Replacement series for a nanobody against an SMI1/KNR4 family protein

The target is an SMI1/KNR4 family protein from an unclassified Ruminococcus.

Target sequence: MNIAEKYMTDMELNEPSNPLEINKTEDKLKIKFPEQYKKFLLSHNGAEGSIGENSYLVIWSIEDIISLNEEYGVFEFTPEILYFGSDGGDMAYAFDRRNSAVKIVEIPFESISVNDAVTLSDDFDDFIKLIYNR

Starting nanobody, numbered sequentially along the chain: EVQLVESGGGLVQAGGSLRLSCAASGRTSITITMGWFRQAPGKERTFVARILWRIGKTYYADSVKGRFTISRDNAKNTVYLQMNSLKPEDTAIYYCAAEWYSTLHGGTTYWGQGTQVTVSS

Here is the predicted structure of the unmutated complex.
Amino acid sequence: MNIAEKYMTDMELNEPSNPLEINKTEDKLKIKFPEQYKKFLLSHNGAEGSIGENSYLVIWSIEDIISLNEEYGVFEFTPEILYFGSDGGDMAYAFDRRNSAVKIVEIPFESISVNDAVTLSDDFDDFIKLIYNR
Amino acid sequence: EVQLVESGGGLVQAGGSLRLSCAASGRTSITITMGWFRQAPGKERTFVARILWRIGKTYYADSVKGRFTISRDNAKNTVYLQMNSLKPEDTAIYYCAAEWYSTLHGGTTYWGQGTQVTVSS
């Protein structure tokens, strides 16, 4: 039921986000975040740590999304996606808005082409389960 | 976790050139910016140049524009500062700096140990 209680027990979890900040960020970026991602942020405004046996996960705080995407060059080179986290190494995790339904993809931070993106899941909870089980 | 290793400092005559290097190791893929600061004797540490790691955009202090060039080598996680037309007022300890992101603490700046540049008349 609660994805964090099941799969994120070894991670550091931030305090809940401000709901108004989520809405402001959606409006400014002209994106509708997946509902499961917003539900996660309302409980934990970011997270970082080991997940499952083999993985590390970083989920960014909502206040940092716009500035980090700008500084990582997303708006210039791959505006069809939006980073929301990473594996703590070379891979970014992102929302892919090329289709009517937002999907979750992974893409190397060094990439300048959306063709390098690999689809991981259709929603946030399945994304977490996938990373946990890797 | 991240280490910054500076090199390339030394003594040079006015009008000469030096090239500083700063190699980063550890979790460098989360680096937002790298850059250089300097501290002259008796003064505060001041900005010299920085580069946004992903997009390569560069920024310079007015006092070094046209004389200094910051660049990066993607494969080596290294930033360089090419210093040309050096003046005695460029004499300082030059510090490499890197900024990266932690969800728990936001942006974090790490500093190298510094390398001395001395420009003689």

All structures and binding effects reported here are computed predictions; none come from measurements.

1. The first mutant carries G107I in CDR3 of the starting nanobody. It is superior by the score and becomes the running best. In the starting model, G107 has no steady contact with the target; I107 rests against L68, a helix residue of the target. A plausible reason is that a greasy side chain now covers a greasy target residue where glycine offered nothing. The modelled pose also shifts, so the gain cannot be assigned to that contact alone. Binder R54 picks up a salt bridge with target D90 and a hydrogen bond to the backbone of G89, and binder K57 forms a salt bridge with E76. In exchange, the backbone hydrogen bond from I30 to Y72 disappears, as do the side-chain hydrogen bonds from Y101 to D64 and from T103 to the backbone of I59.

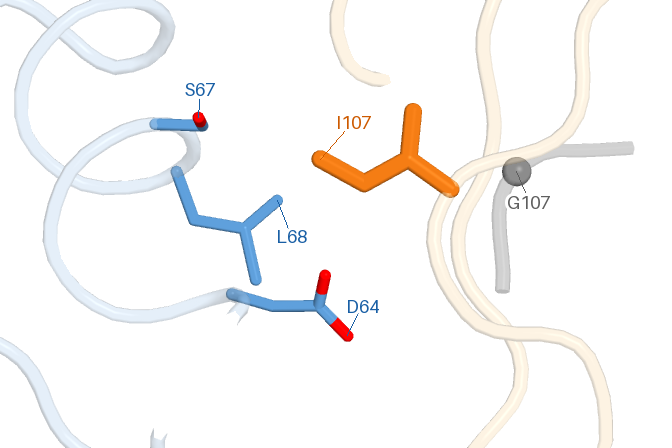
Close-up of G107I with target residues D64, S67 and L68; the old side chain is gray, the new one orange and the target's residues blue. Each close-up shows one of several predicted models, with close polar atoms joined by dashes; the text goes by what most predictions agree on, which may be fewer bonds.

2. The next mutant tests I32L in CDR1. It ranks lower than the running best and is set aside. I32 sits against target residues L68, E71 and Y72, a mostly helical patch with both greasy and polar character. For L32 the model returns no placement that can be trusted, so its new contacts are unknown. Isoleucine and leucine are equally greasy and equal in atom count, differing only in where the side chain branches, and the listed contacts do not explain why the exchange costs anything.

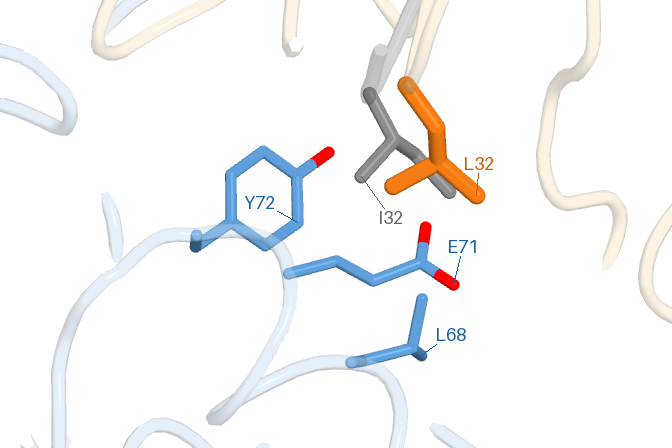
Close-up of I32L with target residues L68, E71 and Y72.

3. In CDR2, K57E is the replacement. It is predicted to bind far more weakly, and the running best stands. K57 forms a salt bridge with target E76 and also lies along the ring of F77, both on a helix. Glutamate reverses the charge, and the likely problem is that it sets a negative side chain near the negative E76, turning attraction into repulsion. The mutant's own interface is not modelled reliably enough to show this directly.

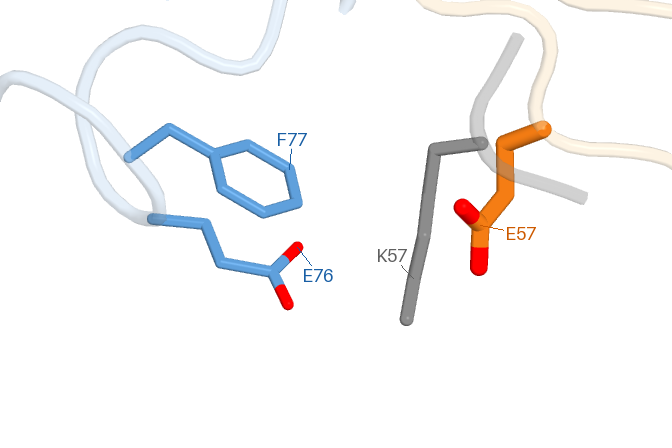
Close-up of K57E with target residues E76 and F77.

4. T103E alters the middle of CDR3. The predicted loss is large, and the replacement is not kept. T103 is closely engaged: its backbone hydrogen-bonds to N14 and E48, its side chain hydrogen-bonds to E48 and to the backbone of A47, and it touches G46 and A47. Glutamate is larger and negatively charged, and it would arrive beside E48, which is also negative. Charge repulsion is therefore a reasonable inference, although no dependable pose exists for E103.

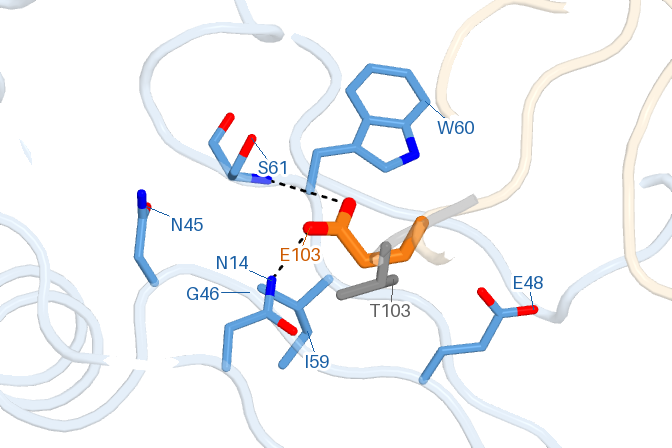
Close-up of T103E with target residues N14, N45, G46, E48, I59, W60 and S61.

5. Y59D, at the edge of CDR2, is inferior by the score, and by a wide margin; the running best is unchanged. Y59 makes only a marginal contact with target E76, so little binding surface is visibly at stake. The change of character may matter more than the lost contact: a neutral aromatic residue becomes a negative one close to another negative residue. The interface predicted for D59 is too uncertain to test that idea.

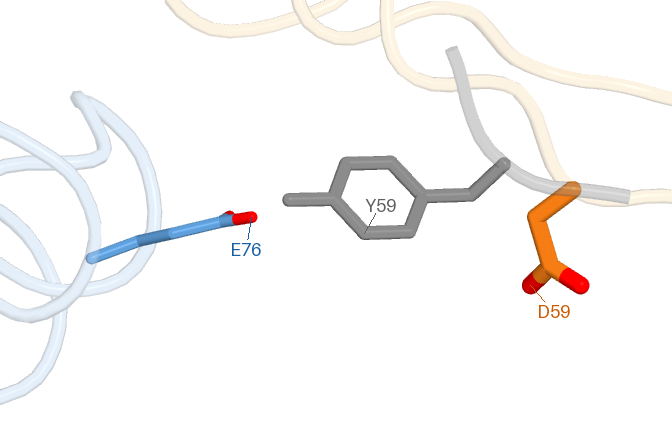
Close-up of Y59D with target residue E76.

6. S29P in CDR1 is predicted to weaken binding severely and is discarded. In the running best, S29 only grazes G88 and G89 in a target loop, and contacts this slight do not account for so large a loss. Proline is known to restrict the backbone, so a disturbed CDR1 loop is possible, but the model offers no settled pose that would confirm it.

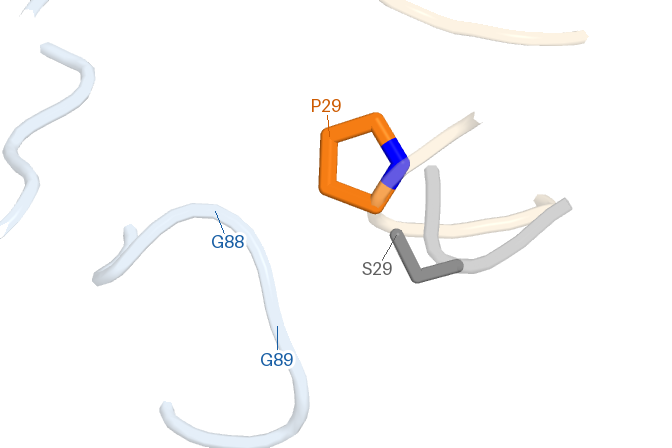
Close-up of S29P, laid onto the earlier design's pose, with target residues G88 and G89.

7. Y101D replaces a large aromatic residue in CDR3 with a small acidic one. It ranks far higher and becomes the running best, joining G107I. Y101 covers V58, W60, D64 and L68 and hydrogen-bonds to the backbone of S61. D101 gives all of that up and instead touches Y72, to which it also hydrogen-bonds. The polar contact with Y72 probably contributes, but the surroundings rearrange as well. Binder R50 gains a salt bridge with E71, E99 comes to lie against E71, and T103 against E48. Meanwhile I32 leaves L68, R54 leaves Y72, and K57 loses its salt bridge with E76. The prediction thus favors the mutant even though a broad aromatic contact is gone.

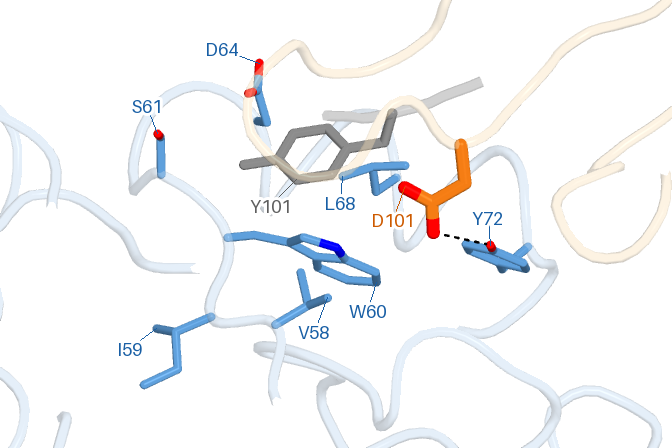
Close-up of Y101D with target residues V58, I59, W60, S61, D64, L68 and Y72.

8. I32A/T103A trims two side chains at once, one in CDR1 and one in CDR3. The pair is predicted to bind far more weakly and is not carried forward. I32 contacts E71 and Y72, while T103 hydrogen-bonds to E48 and lies against E48 and V58. Alanine shortens the greasy surface at position 32 and removes the hydroxyl at position 103. Either change could hurt, and this mutant does not separate them; neither alanine is placed with any certainty.

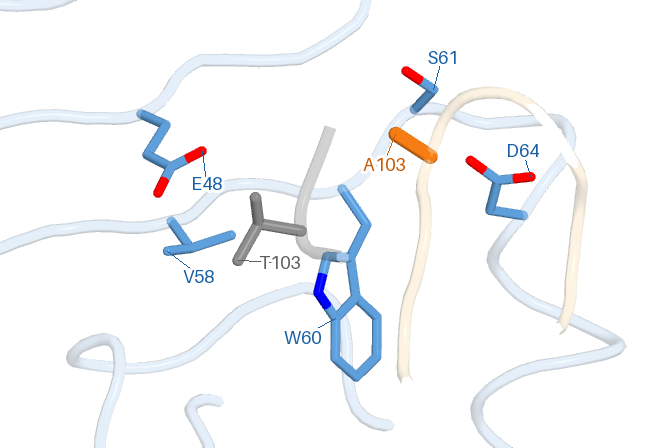
Close-up of T103A from the I32A/T103A mutant, laid onto the earlier design's pose, with target residues E48, V58, W60, S61 and D64.

9. K57S/T103A combines a CDR2 replacement with the same alanine in CDR3. This mutant is superior by the score and is the new running best, now holding K57S, Y101D, T103A and G107I. S57 keeps the contact with F77 that K57 had, and K57 had already lost its salt bridge with E76 when Y101D was adopted. A103 gives up the hydrogen bond to E48 but still touches E48 and V58, and D101 additionally reaches W60. The two replacements are not tested apart, so neither can claim the gain. The result does show that T103A is tolerated here, which points suspicion for the previous loss toward I32A without proving it.

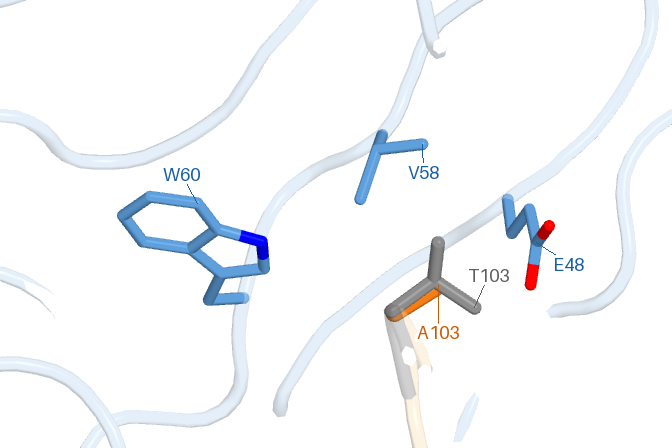
Close-up of T103A from the K57S/T103A mutant with target residues E48, V58 and W60.

10. R50S/L104Y changes one residue in CDR2 and one in CDR3. A large predicted loss follows, and the running best remains. R50 holds a salt bridge with target E71, which an uncharged serine cannot replace. L104 nestles among E12, N14, G46, A47 and E48, where tyrosine would bring more bulk and a hydroxyl. The missing charge pair is a likely contributor, but the share owed to each replacement is unknown, and the pose of the double mutant is unresolved.

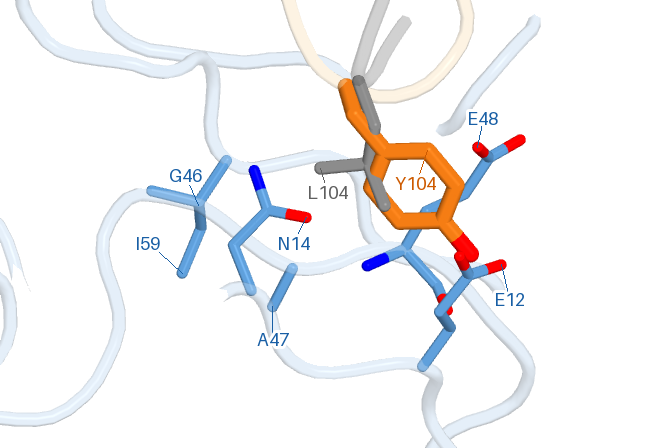
Close-up of L104Y from the R50S/L104Y mutant, laid onto the earlier design's pose, with target residues E12, N14, G46, A47, E48 and I59.

11. I55L/H105K is next, again spanning CDR2 and CDR3. It ranks far lower and is dropped. I55 sits against F77, E110 and I112 of the target, and leucine would keep the greasy character. H105 only skims D64, a negative residue that lysine might be expected to suit. The contacts therefore do not explain the result, and the model gives no reliable new ones.

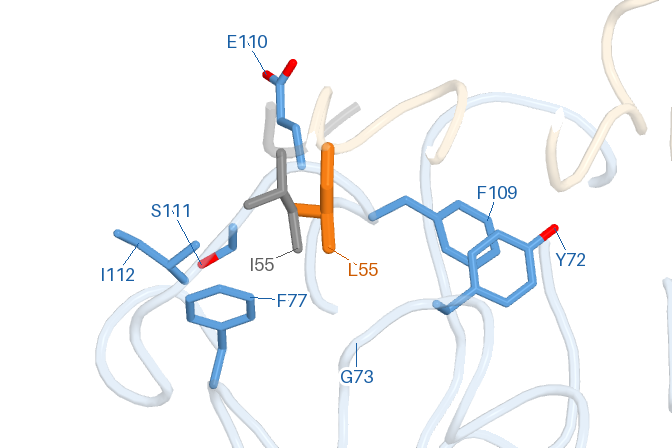
Close-up of I55L from the I55L/H105K mutant with target residues Y72, G73, F77, F109, E110, S111 and I112.

12. I55K/D101V puts a charge where there was a greasy residue and a greasy residue where there was a charge. It is predicted to weaken binding greatly, and neither replacement is retained. K55 would place a charged group beside F77 and I112, though E110 is also close by. V101 cannot make the side-chain hydrogen bond that D101 makes to Y72. Both changes plausibly hurt, but they are tested only together, and no firm pose is available.

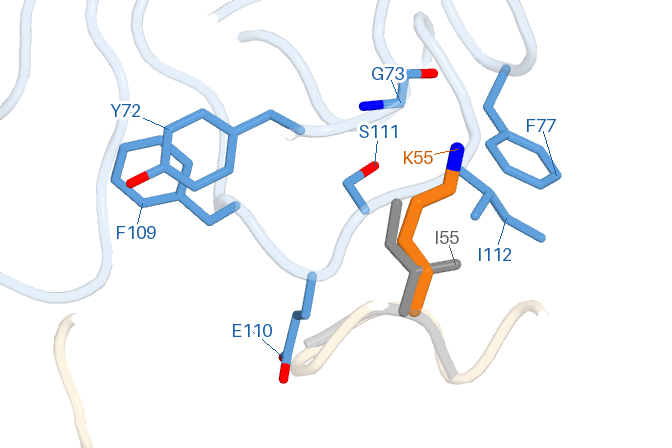
Close-up of I55K from the I55K/D101V mutant, laid onto the earlier design's pose, with target residues Y72, G73, F77, F109, E110, S111 and I112.

13. L104I/I107G alters two CDR3 residues and returns position 107 to its original glycine. The mutant is far inferior by the score, so L104 and I107 both stay. I107 by now covers S67, L68 and E71, and glycine has no side chain to do so, which agrees with the earlier gain from G107I. L104 touches the same five target residues as before, and isoleucine is similar in size and greasiness. Losing I107 is the easier half to explain, yet the pair leaves the division open.

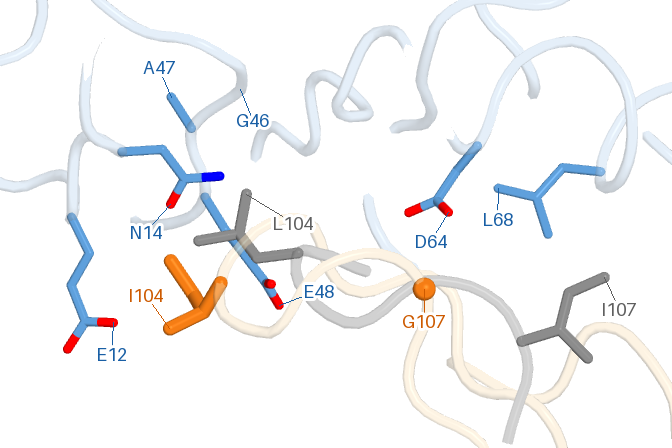
Close-up of L104I/I107G with target residues E12, N14, G46, A47, E48, D64 and L68.

14. D101F, a single replacement in CDR3, is predicted to bind far more weakly than the running best, which is kept. D101 touches W60 and Y72 and hydrogen-bonds to Y72. Phenylalanine could offer its ring to those aromatic residues but has no polar group for the hydrogen bond, and that loss is the likeliest reason. F101 itself has no trustworthy modelled contacts.

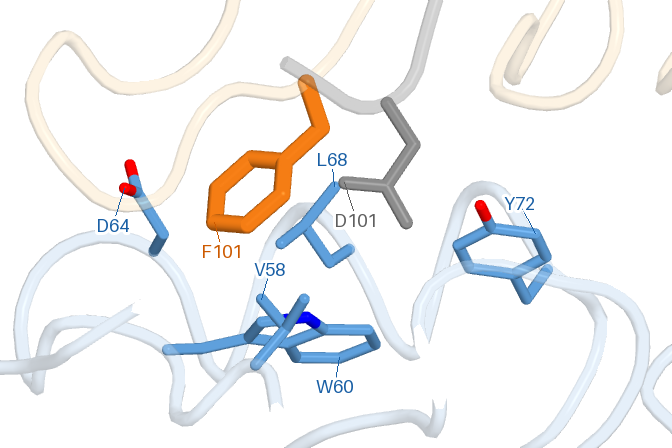
Close-up of D101F with target residues V58, W60, D64, L68 and Y72.

15. D101M tests a flexible, greasy side chain at the same position. Again the predicted loss is large, and D101 remains. Methionine, like phenylalanine, lacks the acid group that hydrogen-bonds to Y72, so the same inference fits both single mutants. Its placement, too, is unresolved.

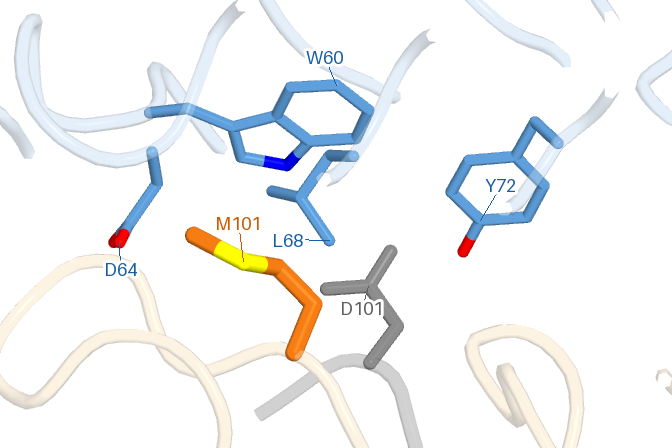
Close-up of D101M with target residues W60, D64, L68 and Y72.

The best design overall is the one reached with K57S/T103A. It carries K57S, Y101D, T103A and G107I, and it is predicted to bind far more tightly than the starting nanobody.

Final nanobody: EVQLVESGGGLVQAGGSLRLSCAASGRTSITITMGWFRQAPGKERTFVARILWRIGSTYYADSVKGRFTISRDNAKNTVYLQMNSLKPEDTAIYYCAAEWDSALHGITTYWGQGTQVTVSS

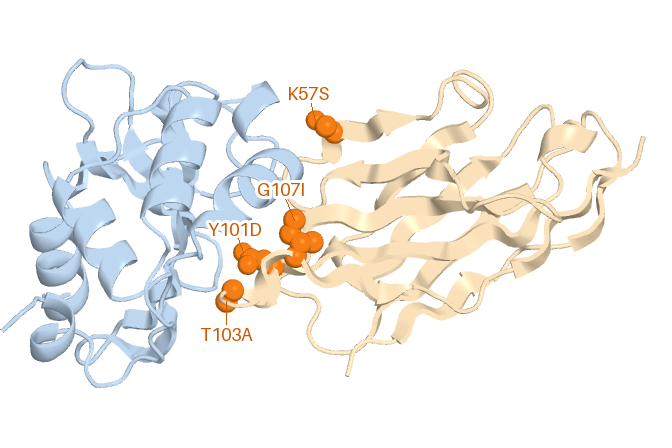
The whole final complex, with the target pale blue, the binder pale orange and the side chains that differ from the start shown as orange spheres.

For this target, the predictions favor a binder that matches greasy patches with greasy side chains and places charge selectively. Position 101 favors aspartate, which hydrogen-bonds to Y72: tyrosine ranks lower, as do phenylalanine and methionine, and valine fails alongside I55K. Position 107 favors isoleucine over glycine, covering S67, L68 and E71. Position 32 favors isoleucine over leucine, and probably over alanine. At 55 and 104, the existing isoleucine and leucine fill greasy contacts and are best left alone, though every replacement there was tested in a pair. Arginine at 50 pairs with E71 and at 54 with D90; the first is supported only by a double mutant, and the second was never varied. Position 103 accepts a small alanine, and position 57 a serine, at least together. What the predictions advise against is new negative charge near E48 or E76, as T103E, K57E and Y59D suggest, and proline at position 29.